# Side-chain replacements in an antibody Fv against a CARDB domain-containing protein

The target was a bacterial CARDB domain-containing protein.

Target sequence: MSATIVFDEQVTFVTDPMNPCAGGDFTVFWQEKNVGEDASTDYQDIFDLDDEGSGDSQSLSCDPLVPGQSAMRSLTFNLPAGDYRMSLVINGSGPIDLGNVIVGECSTAVQQ

Starting Fv, numbered sequentially along each chain: VH: QVQLQESGPGLVAPSQSLSITCTVSGFSLAYFSINWVRQPPGKGLEWLGMIKYNGDKSYNSALKSRLSISKDNSKSQVFLKMNSLHTDDTARYYCAREDDEALAYWGQGTTLTVSS VL: DIVLTQSPASLSASVGETVTITCRASGNYSKAIAWYQQKQGKSPQLLVYYAFMLADGVPSRFSGSGSGTQYSLKINSLQPEDFGSYYCQHFEDNIFTFGGGTKLEIK

Predicted starting complex, target first:
């Protein structure tokens, strides 16, 4: 393999908002890096959210990375309430288990 | 180290054409997108257009009929051409490298004066 | 086309104060918002990308935030070197759009 693109564990994986609620958009951000000796071509990442067979899976078209280059990637999801296992495939390598995100119900207003 | 440097004619008469060259070093145009931005004296930034690593282009819709961007990867050069110049096109012209959907590296810019 | 409305157009503040600059998009939503600082006579410099990520070397007193059509740049504990112009920028569908700019003057 002439290019090797890996999840950058030294940068914190982030969801925004940190505590998403059902029917609201939330965005996942991650950093990946070409640790190989050659530039990549265009490639695809796949981010999967799964709660016992329900959820969503999105692919991201990624521009090439040169050796030593890092890039921030993001995808936006909108899901019903659930406890979703996050997994990521980078350029056909993986999946990488990123743990779970809980999509809760949107909070109710506090009565005054 | 990433560098971009613009070069152009400096002074051009109205109705003529502009040609500005962005020469890059420290990276390959085969893997990075280049954007063009201008700034009239005392005014804000205006995006003109871009050429992607793969050669795809996009332009500011208000200027699209007058703009052309091209590149030569082997020479590490990106070219901006603008036809039918007006005095309102007087500005400092920048090229910039795009990282993460933002303009992370900028040239020093080159000034174009359009004057009769 | 997206119009970015940046406010205020100018502001004055004292060293040590906290200031906030706002950028509002006319439509289309995207997290691809960036902020730039431009000192007089210099090229713009990237401060923030993806609405809240600091570019390398940018002091932590700068922060970005926002959602939907409204985004902000906050400068805590303003320093003398922070004066200059600030621009927001939106990216979507291979189109960049800049806000009109904010001139920050230090009292």
């Amino acid at each position: 393999m002439s290019a090797t693109i890996v999840f950058d564990e030294q940068v914190t994986f982030v969801t925004d908002p940190m505590n998403p609620c059902a029917g609201g958009d939330f965005t996942v951000f991650w950093q990946e890096k070409n640790v190989g000796e050659d530039a990549s071509t265009d490639y695809q990442d796949i981010f999967d959210l799964d709660d016992e067979g329900s959820g969503d899976s999105q692919s991201l078209s990624c521009d090439p990375l040169v050796p030593g280059q890092s890039a921030m990637r993001s995808l936006t999801f909108n899901l019903p309430a659930g406890d979703y296992r996050m997994s990521l495939v980078i350029n056909g390598s993986g999946p990488i288990d990123l743990g779970n995100v809980i999509v809760g119900e949107c909070s109710t207003a506090v009565q005054q | 180290q990433v560098q971009l440097q613009e070069s152009g004619p400096g002074l051009v008469a109205p109705s003529q054409s502009l040609s500005i060259t962005c020469t890059v070093s420290g990276f390959s145009l085969a893997y990075f997108s280049i954007n063009w931005v201008r700034q009239p004296p005392g005014k804000g930034l205006e995006w003109l257009g871009m050429i992607k690593y793969n050669g795809d282009k996009s332009y500011n819709s208000a200027l699209k009929s007058r703009l052309s961007i091209s590149k030569d990867n082997s020479k590490s050069q990106v070219f901006l051409k603008m036809n039918s110049l007006h005095t309102d096109d007087t500005a400092r012209y920048y090229c910039a490298r795009e990282d993460d959907e933002a303009l992370a590296y900028w040239g020093q810019g080159t000034t174009l004066t359009v004057s009769s | 086309d997206i119009v970015l409305t940046q406010s205020p157009a100018s502001l004055s503040a004292s060293v040590g104060e906290t200031v906030t600059i706002t950028c509002r998009a006319s439509g289309n939503y995207s997290k691809a918002i960036a902020w730039y600082q431009q000192k007089q006579g210099k090229s713009p410099q990237l401060l923030v990308y993806y609405a809240f990520m600091l570019a390398d070397g940018v002091p932590s007193r700068f922060s970005g935030s926002g959602s939907g059509t409204q985004y902000s740049l906050k400068i805590n504990s303003l320093q003398p070197e922070d004066f200059g112009s600030y621009y927001c920028q939106h990216f979507e569908d291979n189109i960049f759009t800049f806000g009109g700019g904010t001139k920050l003057e230090i009292k």

All structures and outcomes below were computed, so they are plausible predictions that no measurement has confirmed.

## 1. Heavy Y53F + heavy E101K

Heavy Y53 lay against target D42, D63 and P64 and hydrogen-bonded to both aspartates, while heavy E101 had no lasting contact. The variant was predicted to bind better and became the incumbent.

Heavy F53 kept those neighbours without the hydrogen bonds, and heavy K101 found no partner. Light Y50 gained a hydrogen bond to the target M72 backbone, while light F52 left target D16 and light M53 left target F29. The hydroxyl seemed dispensable, and the charge reversal may have suited this acidic target.

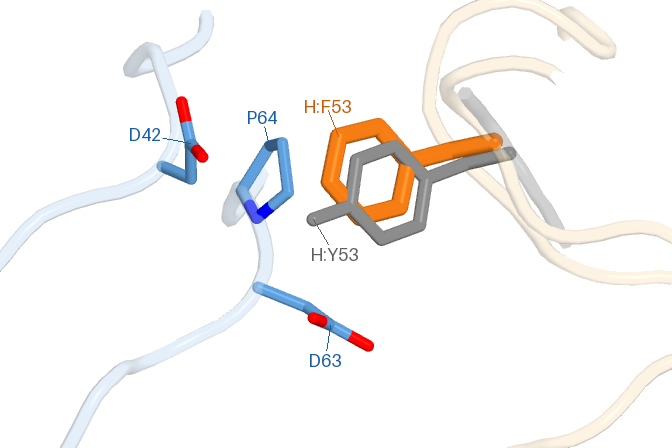
Heavy Y53F beside target D42, D63 and P64, with the old side chain gray, the new one orange and target residues blue. Here and below, any dashes link polar atoms that lie close in one sampled model; only those that persist from model to model count as bonds in the text.

## 2. Light N28M + light F52V

Light F52 rested on target F29, whereas light N28 had no stable partner. Predicted affinity was lower, and the incumbent stayed.

Neither new residue engaged the target. Valine was probably too short to replace the contact between aromatic rings.

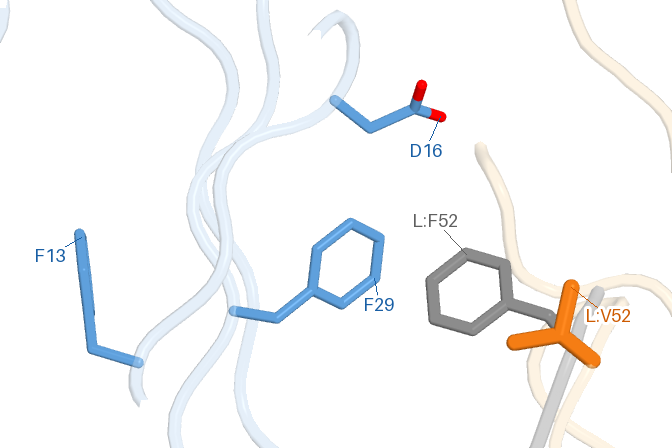
Light F52V with target F13, D16 and F29.

## 3. Heavy I34V + heavy D100N

Heavy D100 touched target A71 and hydrogen-bonded to the target M72 backbone; heavy I34 made no persistent contact. The pair was predicted to bind far worse and was dropped.

The variant could not be placed reliably on the target. Losing the charge may have weakened the backbone bond, or the smaller valine may have unsettled its loop.

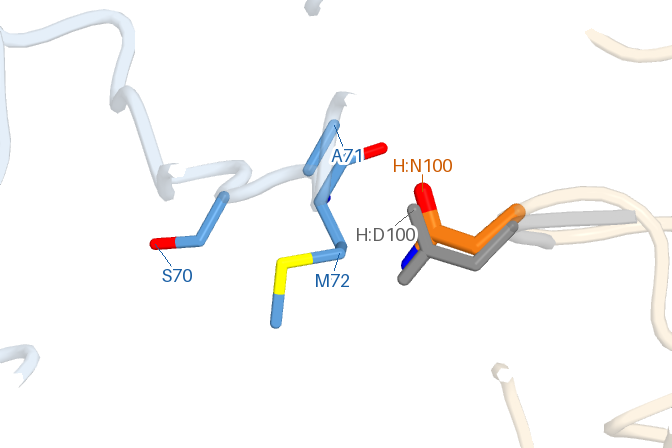
Heavy D100N, superimposed on the incumbent's pose, with target S70, A71 and M72.

## 4. Heavy F53Y + heavy D100N

This step restored tyrosine beside target D42, D63 and P64 and replaced the aspartate contacting target A71 and M72. The modelled interface deteriorated sharply, leaving the incumbent in place.

Heavy Y53 regained its hydrogen bonds, and heavy N100 kept the backbone bond but left target A71. Heavy K52 lost a salt bridge to target D63, and light Y50 its bond to target M72. Heavy D100N, shared with step 3, was one suspect, though the hydroxyl might also have competed with the lysine for target D63.

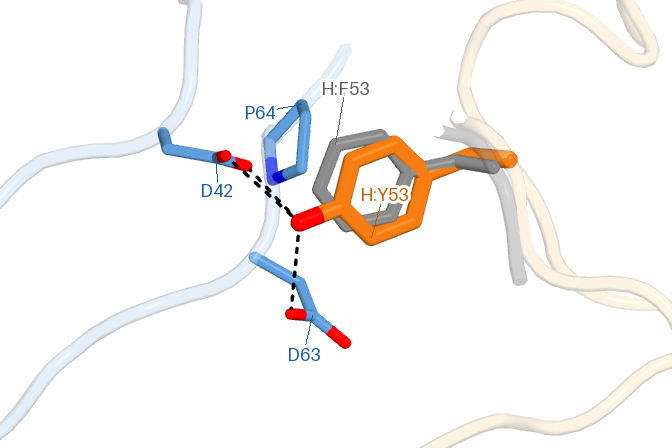
Heavy F53Y with target D42, D63 and P64.

## 5. Heavy F32M + heavy D100Q

Heavy F32 sat against target V66 and Q69, and heavy D100 met target A71 and M72. Predicted affinity fell steeply, and neither replacement was kept.

No dependable binding geometry emerged. Methionine lacks a flat ring and glutamine is longer than aspartate and uncharged, so either could have spoiled the fit.

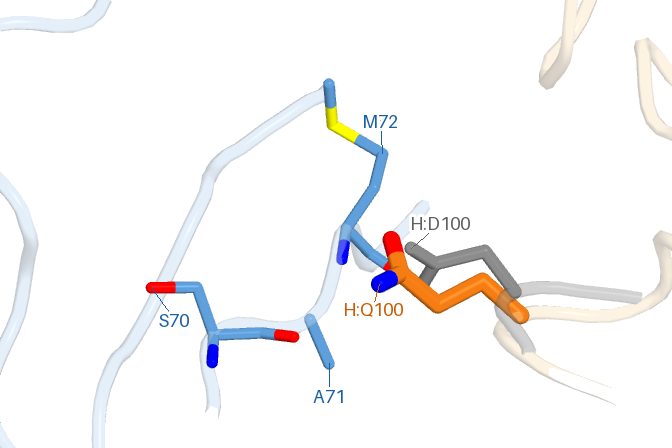
Heavy D100Q, overlaid on the incumbent's pose, with target S70, A71 and M72.

## 6. Light S30N + light M53F

Light M53 touched target M72, while light S30 had no regular partner. The modelled interface improved, and both replacements were carried forward.

Light F53 reached target F29 as well as M72, and light N30 remained unengaged. Light F52 recovered its contact with target D16, although light Y50 lost its hydrogen bond to the target backbone. A ring probably covered this nonpolar patch better than methionine had.

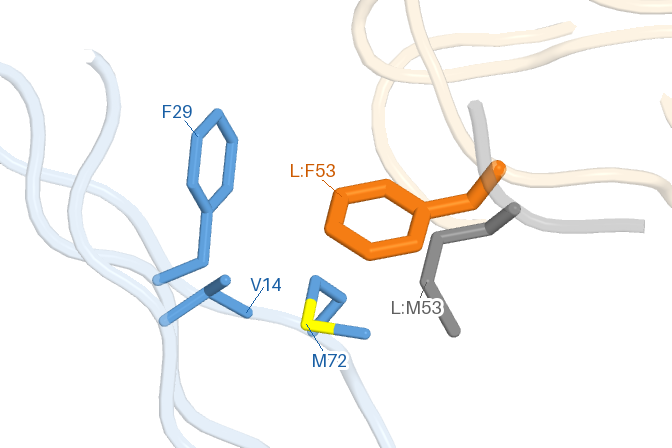
Light M53F with target V14, F29 and M72.

## 7. Heavy F32P + light Y50D

Heavy F32 covered target V66 and Q69, and light Y50 lay on target F29 and M72. This variant was predicted to bind much worse, so the incumbent stood.

Its position on the target was uncertain. Both rings were gone; proline may also have distorted its loop, and aspartate would be costly to bury against nonpolar side chains.

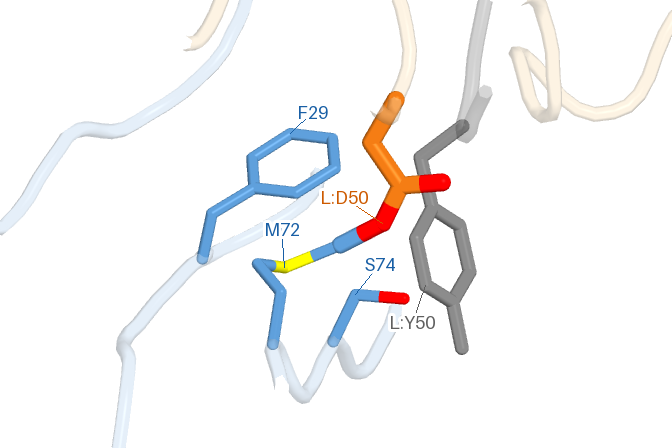
Light Y50D with target F29, M72 and S74.

## 8. Heavy D100N + light Y29G

Heavy D100 hydrogen-bonded to the target M72 backbone, whereas light Y29 made no lasting contact. Predicted affinity was far lower, and the pair was discarded.

No trustworthy complex was obtained. Glycine may have loosened the light-chain loop, but heavy D100N had now fared badly with three different partners, suggesting that the carboxylate mattered.

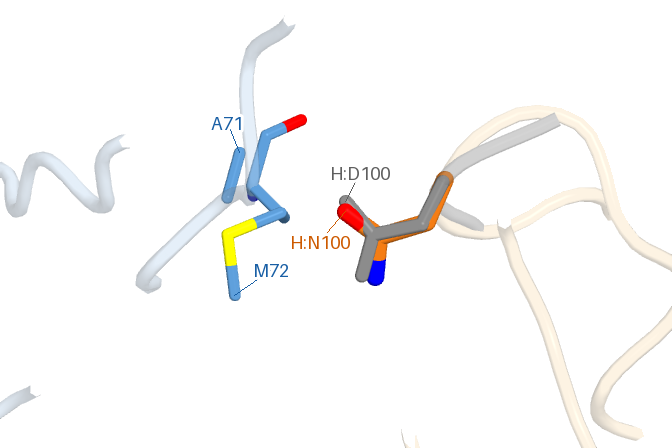
Heavy D100N, placed on the incumbent's pose, with target A71 and M72.

## 9. Heavy Y31E + heavy F32G

Heavy Y31 leaned on target A39, P64 and V66, next to heavy F32 on target V66 and Q69. The design was predicted to bind far worse than the incumbent and was set aside.

New contacts could not be assigned with confidence. Removing the adjacent rings likely stripped away much of the packing around target V66.

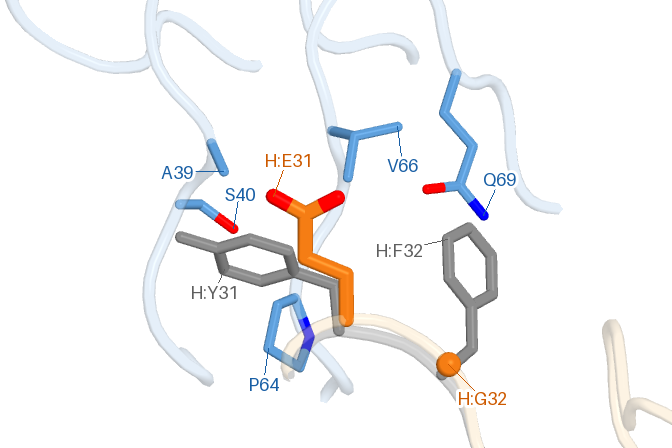
Heavy Y31E + heavy F32G, overlaid on the incumbent's pose, with target A39, S40, P64, V66 and Q69.

## 10. Light Y50L + light F53W

Light Y50 and light F53 both rested on target F29 and M72. Predicted affinity was higher, making this the new incumbent.

Light L50 touched only target M72, but light W53 spread across target V11, V14, F29 and M72. The broad indole probably exploited more of the hydrophobic surface, perhaps with leucine making room, although neither replacement was tested alone.

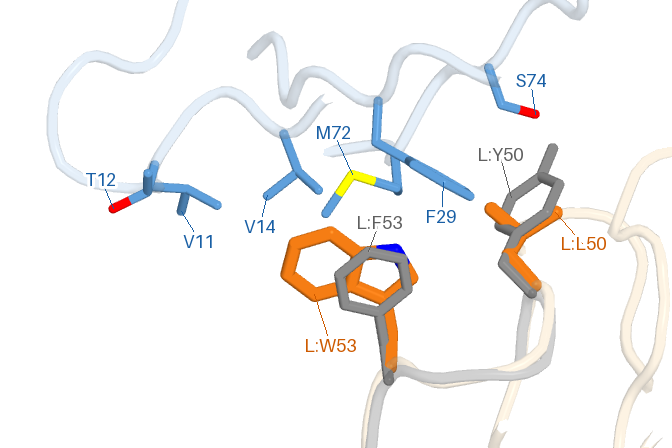
Light Y50L + light F53W with target V11, V14, F29 and M72.

## 11. Heavy F32S + light N28D

Heavy F32 contacted target V66 and Q69, while light N28 had no settled partner. The modelled interface deteriorated greatly, and the incumbent was retained.

Neither heavy S32 nor light D28 held a contact. The lost packing was the likelier cause, consistent with every earlier variant lacking heavy F32.

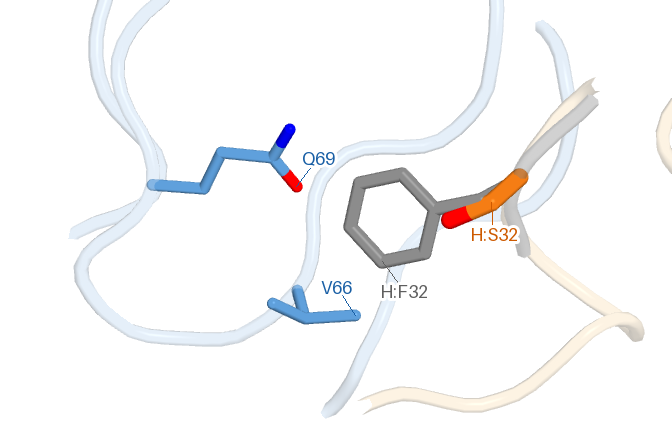
Heavy F32S with target V66 and Q69.

## 12. Heavy S33T + heavy F53L

Heavy S33 only grazed target D63, while heavy F53 lay across target D42, D63 and P64. Predicted affinity dropped sharply, and both replacements were rejected.

The variant had no well-defined placement. Leucine may have been a poor substitute for a flat ring against proline, or threonine's extra methyl may have crowded the site.

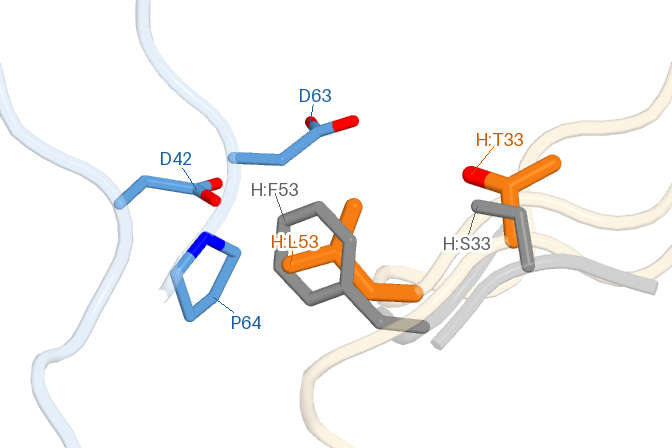
Heavy S33T + heavy F53L with target D42, D63 and P64.

## 13. Heavy Y31F + heavy F53V

Heavy Y31 touched target A39, P64 and V66, and heavy F53 met target D42, D63 and P64. Much worse binding was predicted, so the incumbent remained.

The binding geometry was again unresolved. Together with step 12, this suggested that heavy position 53 needed a ring, though a role for the heavy Y31 hydroxyl could not be excluded.

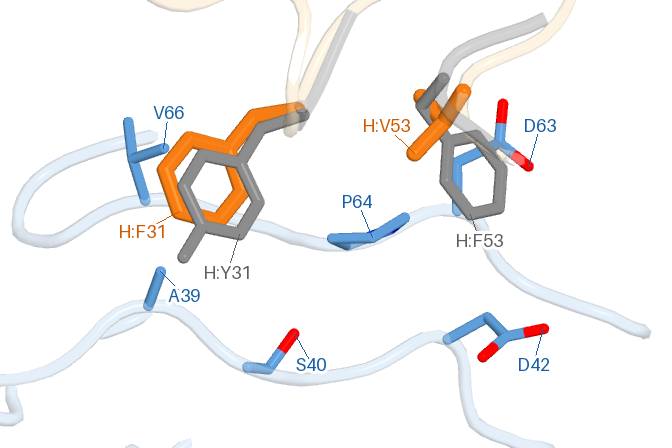
Heavy Y31F + heavy F53V, superimposed on the incumbent's pose, with target A39, D42, D63, P64 and V66.

## 14. Heavy K52Y + light W53L

Heavy K52 formed a salt bridge with target D63, and light W53 covered target V11, V14, F29 and M72. Predicted affinity was much lower, and the pair went no further.

No reliable arrangement was found. Tyrosine cannot supply the positive charge and leucine offers less surface than tryptophan, so either loss could have been responsible.

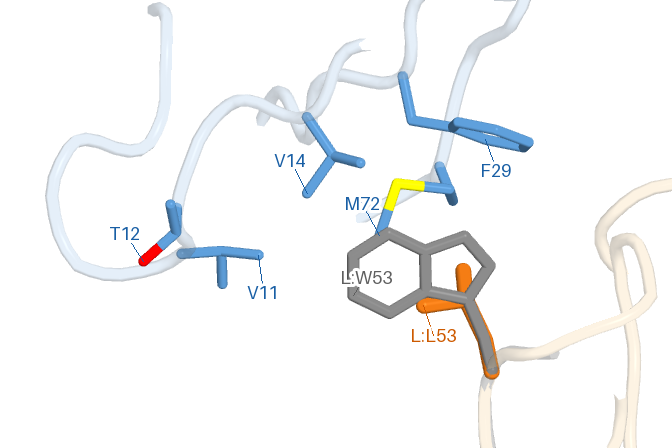
Light W53L, placed on the incumbent's pose, with target V11, V14, F29 and M72.

## 15. Light N30D + light L50R

Light L50 sat against target M72, and light N30 had no consistent contact. The variant was predicted to bind far worse and was not adopted.

Light D30 made a backbone hydrogen bond to target S74. Light R50 still touched target M72 and hydrogen-bonded to its backbone and to target S74. These added bonds did not explain the outcome; burying charge beside a hydrophobic patch may have cost more than they returned.

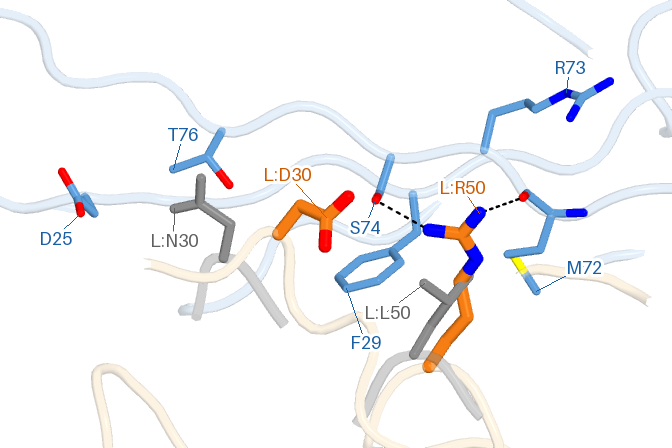
Light N30D + light L50R with target D25, F29, M72, R73, S74 and T76.

## The final design and what the predictions favored

The best design came from step 10 and carried heavy Y53F + heavy E101K + light S30N + light Y50L + light M53W. It was predicted to bind far better than the start, with moderate confidence in the modelled interface.

Final sequence: VH: QVQLQESGPGLVAPSQSLSITCTVSGFSLAYFSINWVRQPPGKGLEWLGMIKFNGDKSYNSALKSRLSISKDNSKSQVFLKMNSLHTDDTARYYCAREDDKALAYWGQGTTLTVSS VL: DIVLTQSPASLSASVGETVTITCRASGNYNKAIAWYQQKQGKSPQLLVYLAFWLADGVPSRFSGSGSGTQYSLKINSLQPEDFGSYYCQHFEDNIFTFGGGTKLEIK

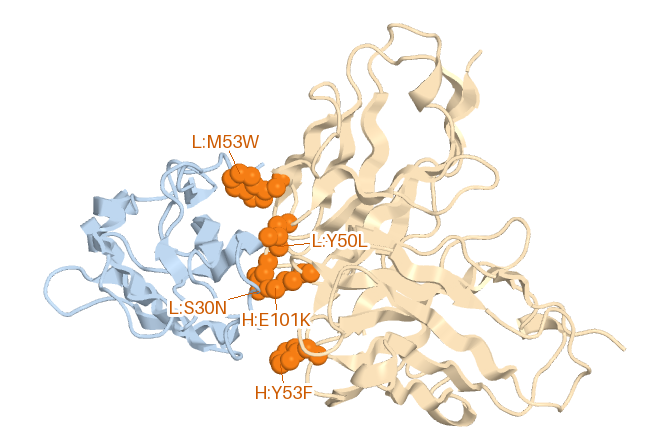
The whole final complex, with the target pale blue, the binder pale orange and side chains that differ from the start as orange spheres.

On the light chain, the predictions favored a large aromatic at position 53, ideally tryptophan, over target V11, V14, F29 and M72. Beside it they favored an uncharged residue such as leucine at light 50 and a ring at light 52. Light K31, salt-bridged to target D16, and light Y49, against target M72, also formed part of the interface but were never varied.

On the heavy chain, they favored aromatic rings at positions 31, 32 and 53 around target P64 and V66, lysine at 52 for target D63, and aspartate at 100 for the target M72 backbone. Heavy K101 and light N30 were carried along without stable contacts, so their value remained uncertain.

Because replacements came in pairs, these preferences were inferences. The predictions argued against trading the heavy-chain rings for nonaromatic side chains, neutralizing heavy D100 or putting either charge at light 50, even where that added hydrogen bonds.